Researcher: The target is acylphosphatase from Bifidobacterium longum: MRQSANLVRKHIVVTGLVQGVGFRYFTVTQARRLGVQGWVRNCRDGSVELEAQGSSDAVQALVEQLAIGPRWSEVSHVAVHDMPIIDETARAFGVRQ

The starting binder is an antibody Fv: VH: QVQLVQSGAEVKKPGASVKVSCKASGYNFTTYSIHWVRQAPGQGLEWIGYIFIIEDYPYYNQKFKNRVTMTRDTSTSTAYMELSRLRSEDTAVYYCARIDMGDFRTPDAMDIWGQGTTLTVSS VL: DIQMTQSPSSLSASVGDRVTITCKASQSLDKNGKKYLNWYQQKPGKAPKLLIYAASTLQSGVPSRFSGSGSGTDFTLTISPVQAEDFATYYCQQGLKLPLTFGAGTKLELK

This is the structural model for those sequences.
């Protein structure tokens, strides 16, 4: 049961075989379907990093999808940390350089 | 309608490079990956790697990692594979093929293949 | 890497026969209730043609005499009844892990 319309914002780092397997496009697709705002990027250490803002339920659903990943990924770990909400009123979820 | 059309046959000497093109038509190029597969004379199929078009991000079989480059041009709907430091054992037919990346959970396959590009490497 | 072993390497059949080709993977191809095994047909001088994906799903335009079955590490392609145009080499391929890998092929010869 949803008790709050409160926005949450999470910093998320996904490790494993997660670059070169369509992970960023997968993440954008899932985030937009769930109504989650934010961004995703590849990191130099081989991980995928994102910030996700939306309802607690929507962000949790996104985290669950990231743990599964696209078909050729092998997700080892999904690290999730709370962060302050920011004003993202005009932006769809997208890839950041 | 949906097709992949490859560049023509190539004859090269050892040590040279080759760049094969694969022009897509009849579908949304950007939501697919383009895979490169080769077949030496009388042999089976060997996967070289792919490029996911919308991410512009290739993934190479480690066997070829230091000799292959895969690129694409979305304005012409064309994928490219370049193989460098050619050896006689690189003689093969090189195919491009597509896999749909739009449904990440469906076990999709290479449903459309190019006609193949014959590469002959000889002294 | 996932190794794919096909058997037999070749076989002969008459038109009307039932033919079974097997493919064994070095590790399970099952993930999240799905099976990452594909079958291709290749005629001489031609590109491979997709017959079956997801172990048992027939590609559009492929005749129903082709069928696939199996799970885990063991998969089969069945052709029944064999037609004259089925003379070709057949390849299995795993789509679960990179690098993608193929079986060595099975050549079907008509008597």
């Amino acid at each position: 049961m949803r008790q709050s319309a409160n926005l949450v914002r999470k910093h998320i780092v996904v490790t494993g075989l997660v670059q070169g397997v369509g992970f960023r496009y997968f993440t954008v697709t899932q985030a937009r379907r769930l109504g989650v705002q934010g961004w995703v990027r590849n990191c130099r250490d081989g991980s995928v990093e994102l910030e996700a803002q939306g309802s607690s339920d929507a962000v949790q659903a996104l985290v669950e999808q990231l743990a599964i990943g696209p078909r050729w990924s092998e997700v080892s770990h999904v690290a999730v940390h709370d962060m302050p909400i920011i004003d993202e009123t005009a932006r769809a979820f997208g890839v950041r350089q | 309608q949906v097709q992949l059309v490859q560049s023509g046959a190539e004859v090269k000497k050892p040590g040279a490079s080759v760049k094969v093109s694969c022009k897509a038509s009849g579908y949304n190029f950007t939501t697919y990956s383009i895979h490169w597969v080769r077949q030496a004379p009388g042999q089976g199929l060997e996967w070289i790697g792919y490029i996911f078009i919308i991410e512009d991000y290739p993934y190479y079989n480690q066997k070829f990692k230091n000799r292959v480059t895969m690129t694409r041009d979305t304005s012409t709907s064309t994928a490219y594979m370049e193989l460098s430091r050619l050896r006689s054992e690189d003689t093969a037919v090189y195919y491009c093929a597509r896999i749909d990346m739009g449904d990440f959970r469906t076990p999709d396959a290479m449903d459309i293949w190019g006609q193949g590009t014959t590469l002959t490497v000889s002294s | 890497d996932i190794q794919m072993t096909q058997s037999p390497s070749s076989l002969s059949a008459s038109v009307g026969d039932r033919v079974t080709i097997t493919c064994k993977a070095s590790q399970s191809l099952d993930k999240n209730g799905k099976k990452y095994l594909n079958w291709y047909q290749q005629k001489p001088g031609k590109a491979p043609k997709l017959l079956i994906y997801a172990a048992s799903t027939l590609q559009s335009g492929v005749p129903s005499r082709f069928s696939g079955s199996g799970s885990g590490t063991d998969f089969t392609l069945t052709i029944s009844p064999v037609q004259a145009e089925d003379f070709a080499t057949y390849y299995c391929q795993q789509g679960l892990k990179l690098p993608l890998t193929f079986g060595a092929g099975t050549k079907l010869e008509l008597k």

Where do they meet?

Modeller: I'll mark the binder's heavy and light chains H: and L:, leave target residues unprefixed, and number each chain sequentially. CDR-H2 lies along the target's Gln19 to Tyr25, where a loop enters a helix. CDR-H3 reaches Tyr25, Phe26, Gln65 and Ile68 to Trp72, and both chains surround Trp72. All structures and binding changes here are computed predictions, not measurements.

Researcher: Would L:glycine 95 to leucine be a gain or a loss for binding?

Modeller: A predicted loss. This CDR-L3 glycine hydrogen-bonds to Trp72 through its backbone. The variant can't be placed reliably, so crowding by leucine is only a possible cause.

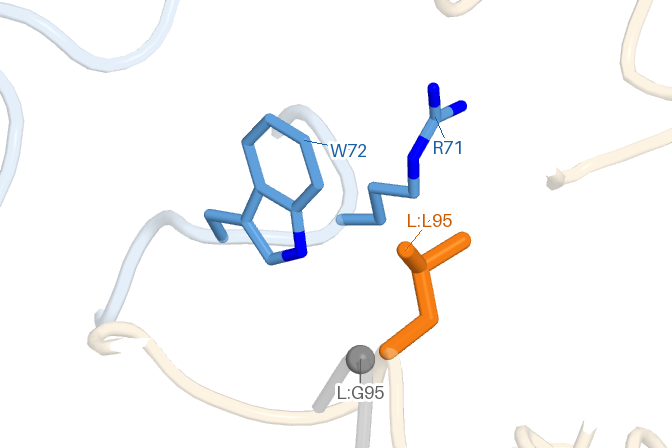
L:glycine 95 to leucine near Arg71 and Trp72, with the old residue gray, the new orange and the target blue. Throughout, dashed lines are the polar contacts of just the one model drawn; the discussion ignores those that don't recur across predictions.

Researcher: What's the verdict on H:glutamate 55 to valine?

Modeller: Very unfavourable, with much weaker predicted binding. The CDR-H2 glutamate forms a salt bridge with Arg24 and hydrogen-bonds to the backbone of Arg24 and Tyr25. The new pose is uncertain, but a carboxylate suits the exposed amides at a helix's start, and valine offers no substitute.

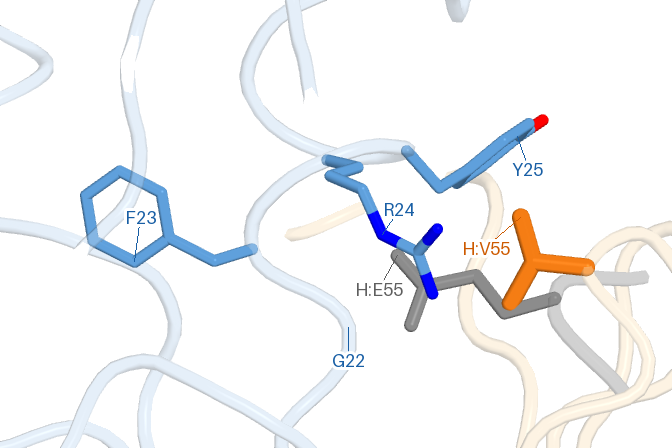
H:glutamate 55 to valine beside Gly22, Phe23, Arg24 and Tyr25.

Researcher: Explain what H:tyrosine 57 to phenylalanine with H:phenylalanine 104 to isoleucine does.

Modeller: It impairs predicted binding. H:Tyr57 hydrogen-bonds to Gln19, while H:Phe104 in CDR-H3 rests against Tyr25, Phe26 and Pro70. A hydroxyl and a ring go together, and no dependable structure emerges, so neither can be singled out.

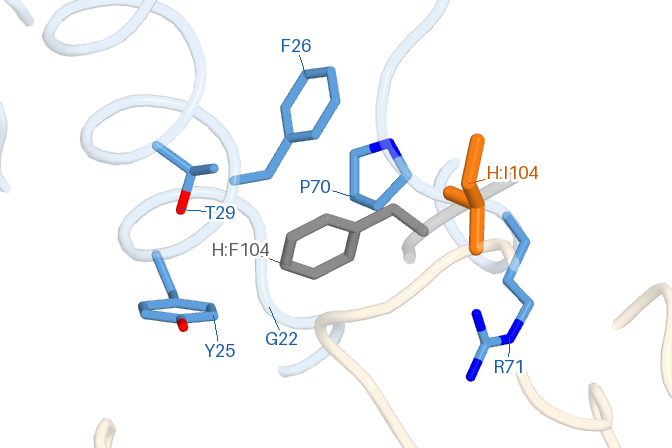
H:phenylalanine 104 to isoleucine, overlaid on the earlier pose, near Tyr25, Phe26 and Pro70.

Researcher: Is H:phenylalanine 104 to proline a gain or a loss?

Modeller: A loss, as modelled. Proline keeps no stable contact, and neighbouring H:Arg105 loses Phe26, Gln65 and Ile68. It probably matters that proline lacks both the aromatic ring and a backbone NH, where phenylalanine bonds backbone to backbone with Arg71.

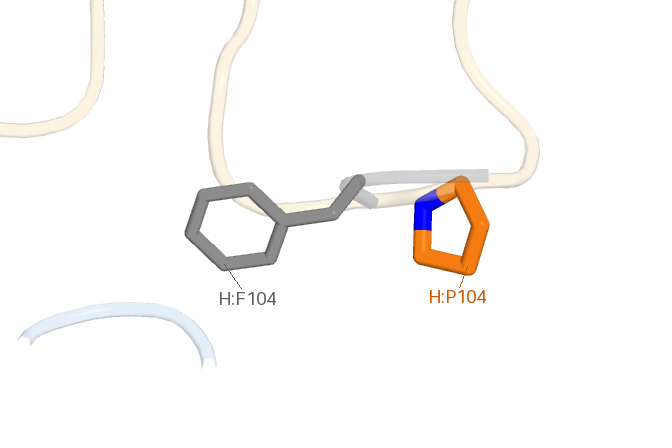
H:phenylalanine 104 to proline, with the old binder overlaid on the new pose and no target residue nearby.

Researcher: What's the verdict on H:tyrosine 57 to threonine?

Modeller: Favourable: predicted binding improves, and this becomes the baseline. Threonine still touches Gly20 but gives up Gln19, and H:Glu55 stops packing against Arg24. The Gln19 hydrogen bond seems dispensable, though these contacts don't explain the gain.

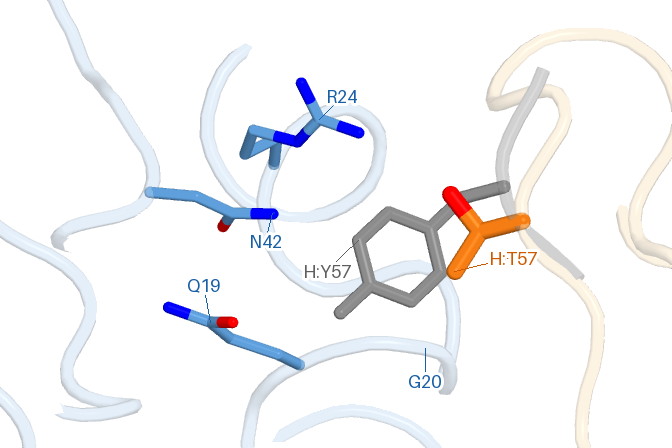
H:tyrosine 57 to threonine near Gln19, Gly20 and Arg24.

Researcher: Explain what L:leucine 100 to phenylalanine does.

Modeller: It severely impairs modelled binding. This CDR-L3 leucine sits against Trp72. The variant's placement is unclear, but a larger, rigid ring may not fit beside the indole.

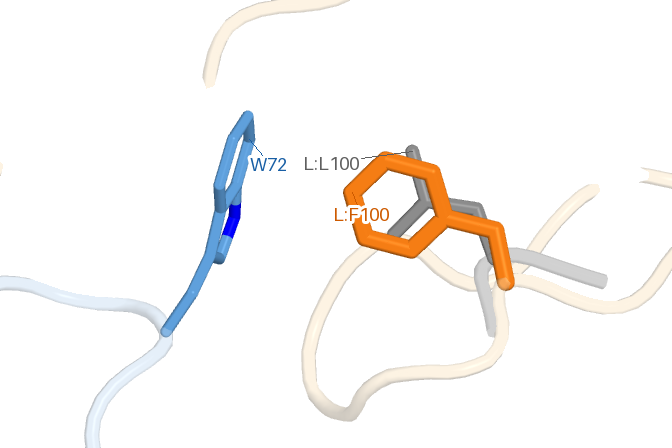
L:leucine 100 to phenylalanine beside Trp72.

Researcher: Would L:asparagine 32 to phenylalanine be a gain or a loss?

Modeller: A large predicted gain, giving a new baseline. The CDR-L1 asparagine only grazes Ile68, whereas phenylalanine lies against Ile68 and Arg71. Covering their nonpolar carbons plausibly outweighs H:Glu55 losing its Gly22 packing and its bond to the Arg24 backbone.

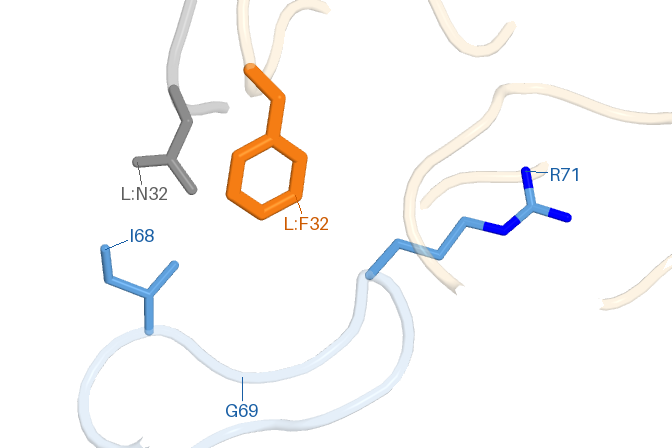
L:asparagine 32 to phenylalanine near Ile68, Gly69 and Arg71.

Researcher: What's the verdict on H:histidine 35 to leucine with H:aspartate 108 to isoleucine?

Modeller: Unfavourable, with weaker binding expected. H:Leu35 in CDR-H1 doesn't maintain histidine's contact with Trp72. H:Ile108 trades a backbone hydrogen bond to Arg71 for packing against Arg71 and Trp72, while H:Met101 gains a backbone bond to Arg71. Losing either the histidine or the negative charge near Arg71 could be responsible.

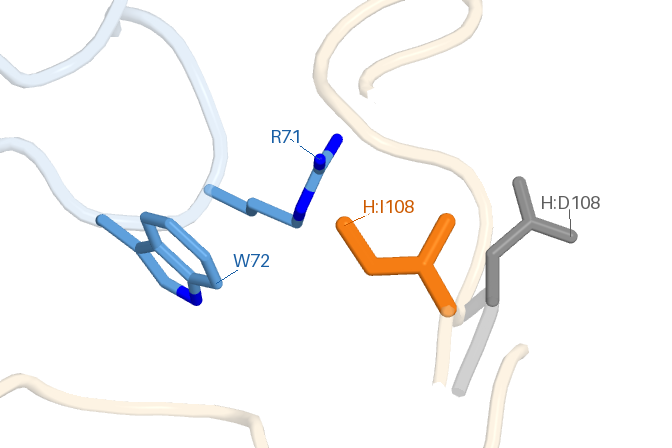
H:aspartate 108 to isoleucine beside Arg71 and Trp72.

Researcher: Explain what H:isoleucine 99 to tryptophan does.

Modeller: It impairs computed binding. Both side chains contact Trp72, but H:Thr106 loses its backbone bond to Arg71. The bulk may disturb CDR-H3, offsetting the contacts H:Glu55 gains with Gly22, Arg24 and Tyr25.

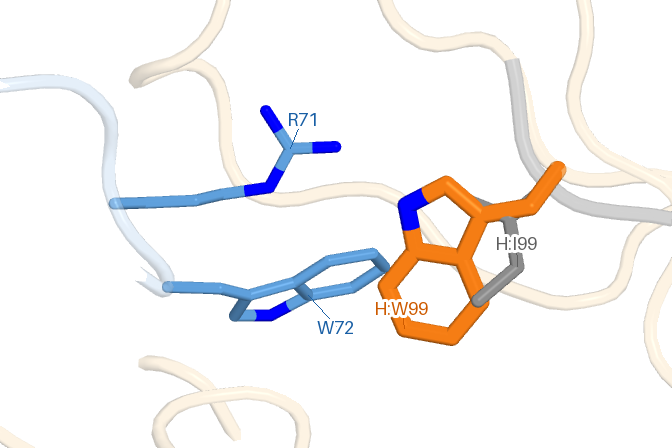
H:isoleucine 99 to tryptophan near Arg71 and Trp72.

Researcher: Is H:glutamate 55 to leucine with L:leucine 98 to histidine a gain or a loss?

Modeller: A large predicted loss. The carboxylate pairing with Arg24 disappears, and a hydrophobic neighbour of Trp72 turns polar. No trustworthy pose results. The earlier valine variant implicates the glutamate, but either edit may contribute.

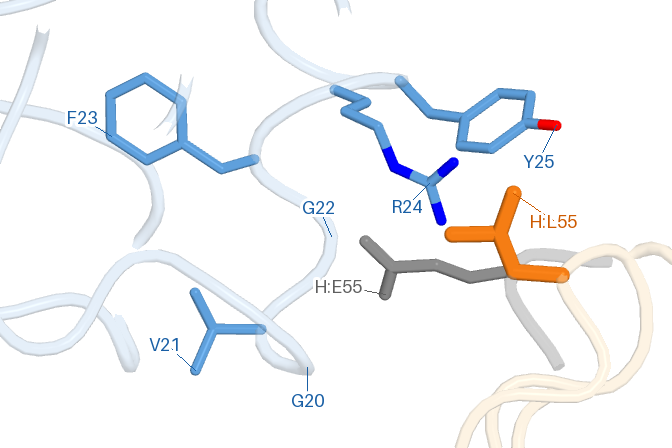
H:glutamate 55 to leucine, overlaid on the earlier pose, beside Gly20 through Tyr25.

Researcher: What's the verdict on H:aspartate 103 to arginine with L:leucine 96 to alanine?

Modeller: Favourable: modelled binding improves, and both join the baseline. H:Asp103 only brushes Phe26, while H:Arg103 hydrogen-bonds to Arg71 through its backbone, so charge isn't clearly the cause. L:Ala96, like the leucine, hardly meets Arg71 or Trp72. H:Glu55 also gains bonds to the Phe23 and Arg24 backbone. Neither edit can take sole credit.

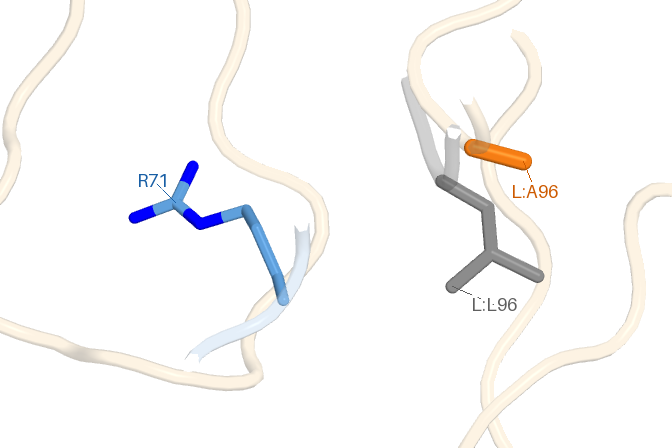
L:leucine 96 to alanine near Arg71.

Researcher: Explain what H:phenylalanine 52 to valine with H:aspartate 100 to tyrosine does.

Modeller: It enhances predicted binding, and both edits carry forward. H:Val52 keeps Gly22 but releases Tyr25, and H:Tyr100 retains the backbone bond to Arg71. H:Met101 now meets Tyr25 as H:Glu55 stops packing there, H:Tyr59 reaches Leu17, and H:Arg105 bonds to the Gln65 backbone. The pair may let the loops settle better.

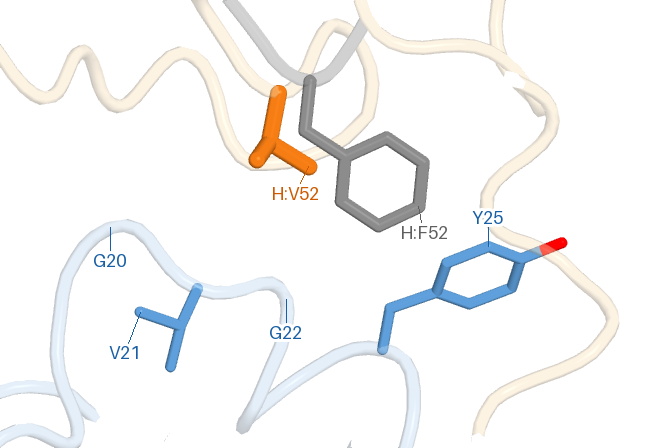
H:phenylalanine 52 to valine near Gly22 and Tyr25.

Researcher: Would H:arginine 105 to lysine with L:lysine 97 to serine be a gain or a loss?

Modeller: A large computed loss. H:Arg105 lies against Phe26 and Ile68 and hydrogen-bonds to Gln65 and Gly69, while lysine holds no consistent contact. L:Lys97 only skims Trp72 and Glu74, and serine skims just Trp72. That suggests the guanidinium matters beyond its charge, though the edits aren't separated.

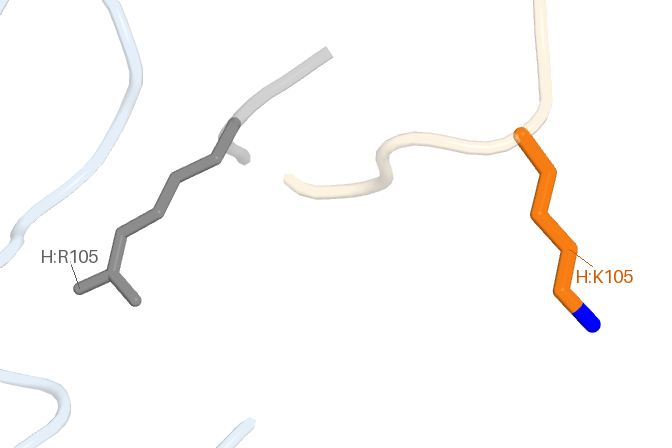
H:arginine 105 to lysine, with the old binder overlaid on the new pose and no target residue nearby.

Researcher: What's the verdict on H:arginine 105 to serine with L:tyrosine 36 to tryptophan?

Modeller: Very unfavourable, with far weaker binding predicted. L:Trp36 contacts Arg71 as the tyrosine does, but serine sustains none of the arginine's network, and H:Arg103 loses its Arg71 bond. Serine is probably too short, although the tryptophan may share the blame.

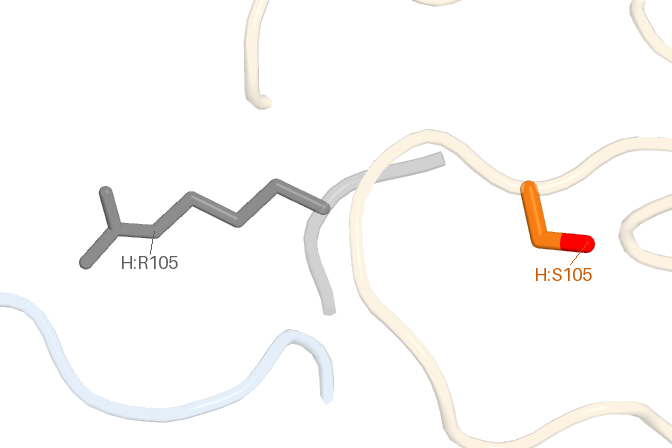
H:arginine 105 to serine, with the old binder overlaid on the new pose and no target residue nearby.

Researcher: Explain what H:phenylalanine 104 to tyrosine does.

Modeller: It impairs modelled binding. Tyrosine keeps Tyr25, Phe26, Pro70 and the Arg71 backbone bond but loses Thr29, and CDR-H2 contacts rearrange. The hydroxyl may fit poorly in this largely nonpolar patch.

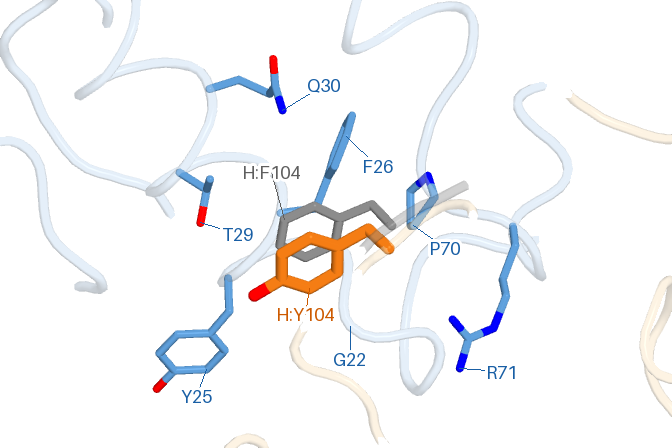
H:phenylalanine 104 to tyrosine among Tyr25, Phe26, Thr29 and Pro70.

Researcher: Is H:phenylalanine 104 to leucine a gain or a loss?

Modeller: A large predicted loss. Leucine holds none of the ring's contacts, H:Met101 loses Trp72, and H:Arg103 loses its Arg71 bond. Hydrophobicity alone seems insufficient without the flat aromatic shape.

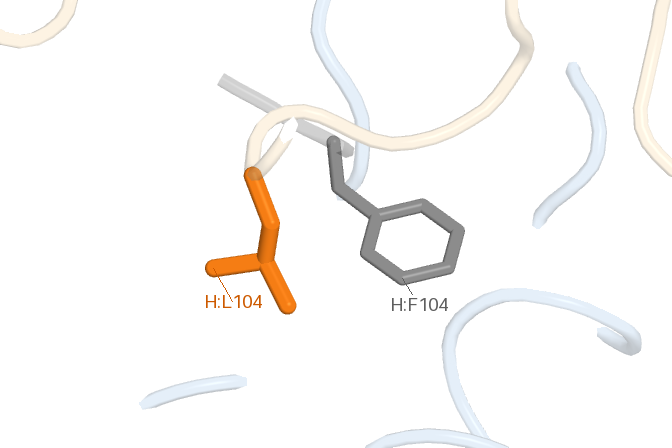
H:phenylalanine 104 to leucine, with the old binder overlaid on the new pose and no target residue nearby.

Researcher: What's the verdict on H:methionine 101 to valine with L:phenylalanine 32 to glutamine?

Modeller: Very unfavourable, with much weaker binding expected. H:Met101 spans Tyr25 and Trp72, and L:Phe32 covers Ile68 and Arg71. The new arrangement is uncertain, but valine's shorter reach and glutamine's polarity could each cost packing.

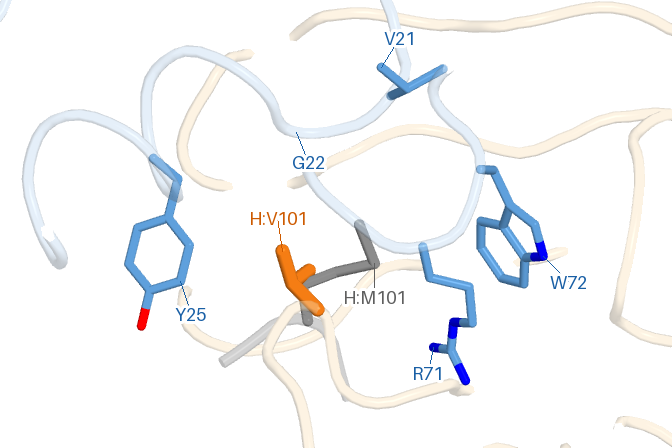
H:methionine 101 to valine near Tyr25, Arg71 and Trp72.

Researcher: Which design ranks highest overall?

Modeller: The one carrying H:Val52, H:Thr57, H:Tyr100, H:Arg103, L:Phe32 and L:Ala96. Its interface is confidently modelled, and its predicted binding is far better than the start's. Its sequence is: VH: QVQLVQSGAEVKKPGASVKVSCKASGYNFTTYSIHWVRQAPGQGLEWIGYIVIIEDTPYYNQKFKNRVTMTRDTSTSTAYMELSRLRSEDTAVYYCARIYMGRFRTPDAMDIWGQGTTLTVSS VL: DIQMTQSPSSLSASVGDRVTITCKASQSLDKFGKKYLNWYQQKPGKAPKLLIYAASTLQSGVPSRFSGSGSGTDFTLTISPVQAEDFATYYCQQGAKLPLTFGAGTKLELK

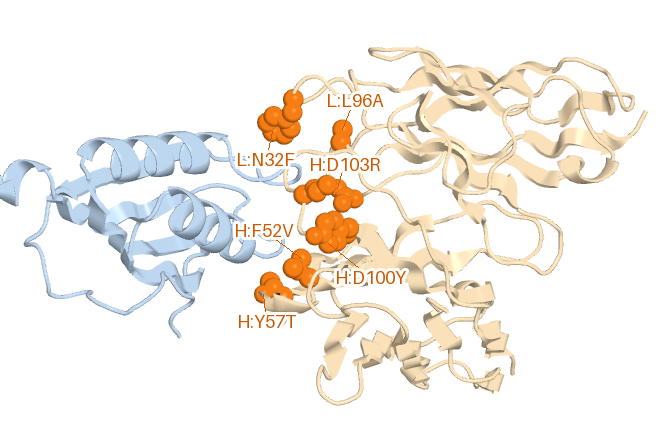
The final complex, with the target pale blue, the binder pale orange and the changed side chains as orange spheres.

Researcher: What does this target want from a binder?

Modeller: The predictions favour a carboxylate at H:55 against the backbone from Gly22 to Tyr25, phenylalanine at H:104 against Tyr25, Phe26, Thr29 and Pro70, and a hydrophobic ring at L:32 over Ile68 and Arg71. Paired edits also point to arginine at H:105 for Gln65 and Gly69.

In the favoured model, Arg71 meets CDR-H3 backbone groups and the charge of H:Asp108, while Trp72 is enclosed by H:His35, H:Tyr50, H:Ile99, H:Met101, L:Leu98 and L:Leu100. Smaller residues suit H:57 and, on paired evidence, H:52. The predictions argue against adding bulk around Trp72 at H:99, L:95 or L:100, making H:55 hydrophobic, or replacing H:Phe104 even with a close relative.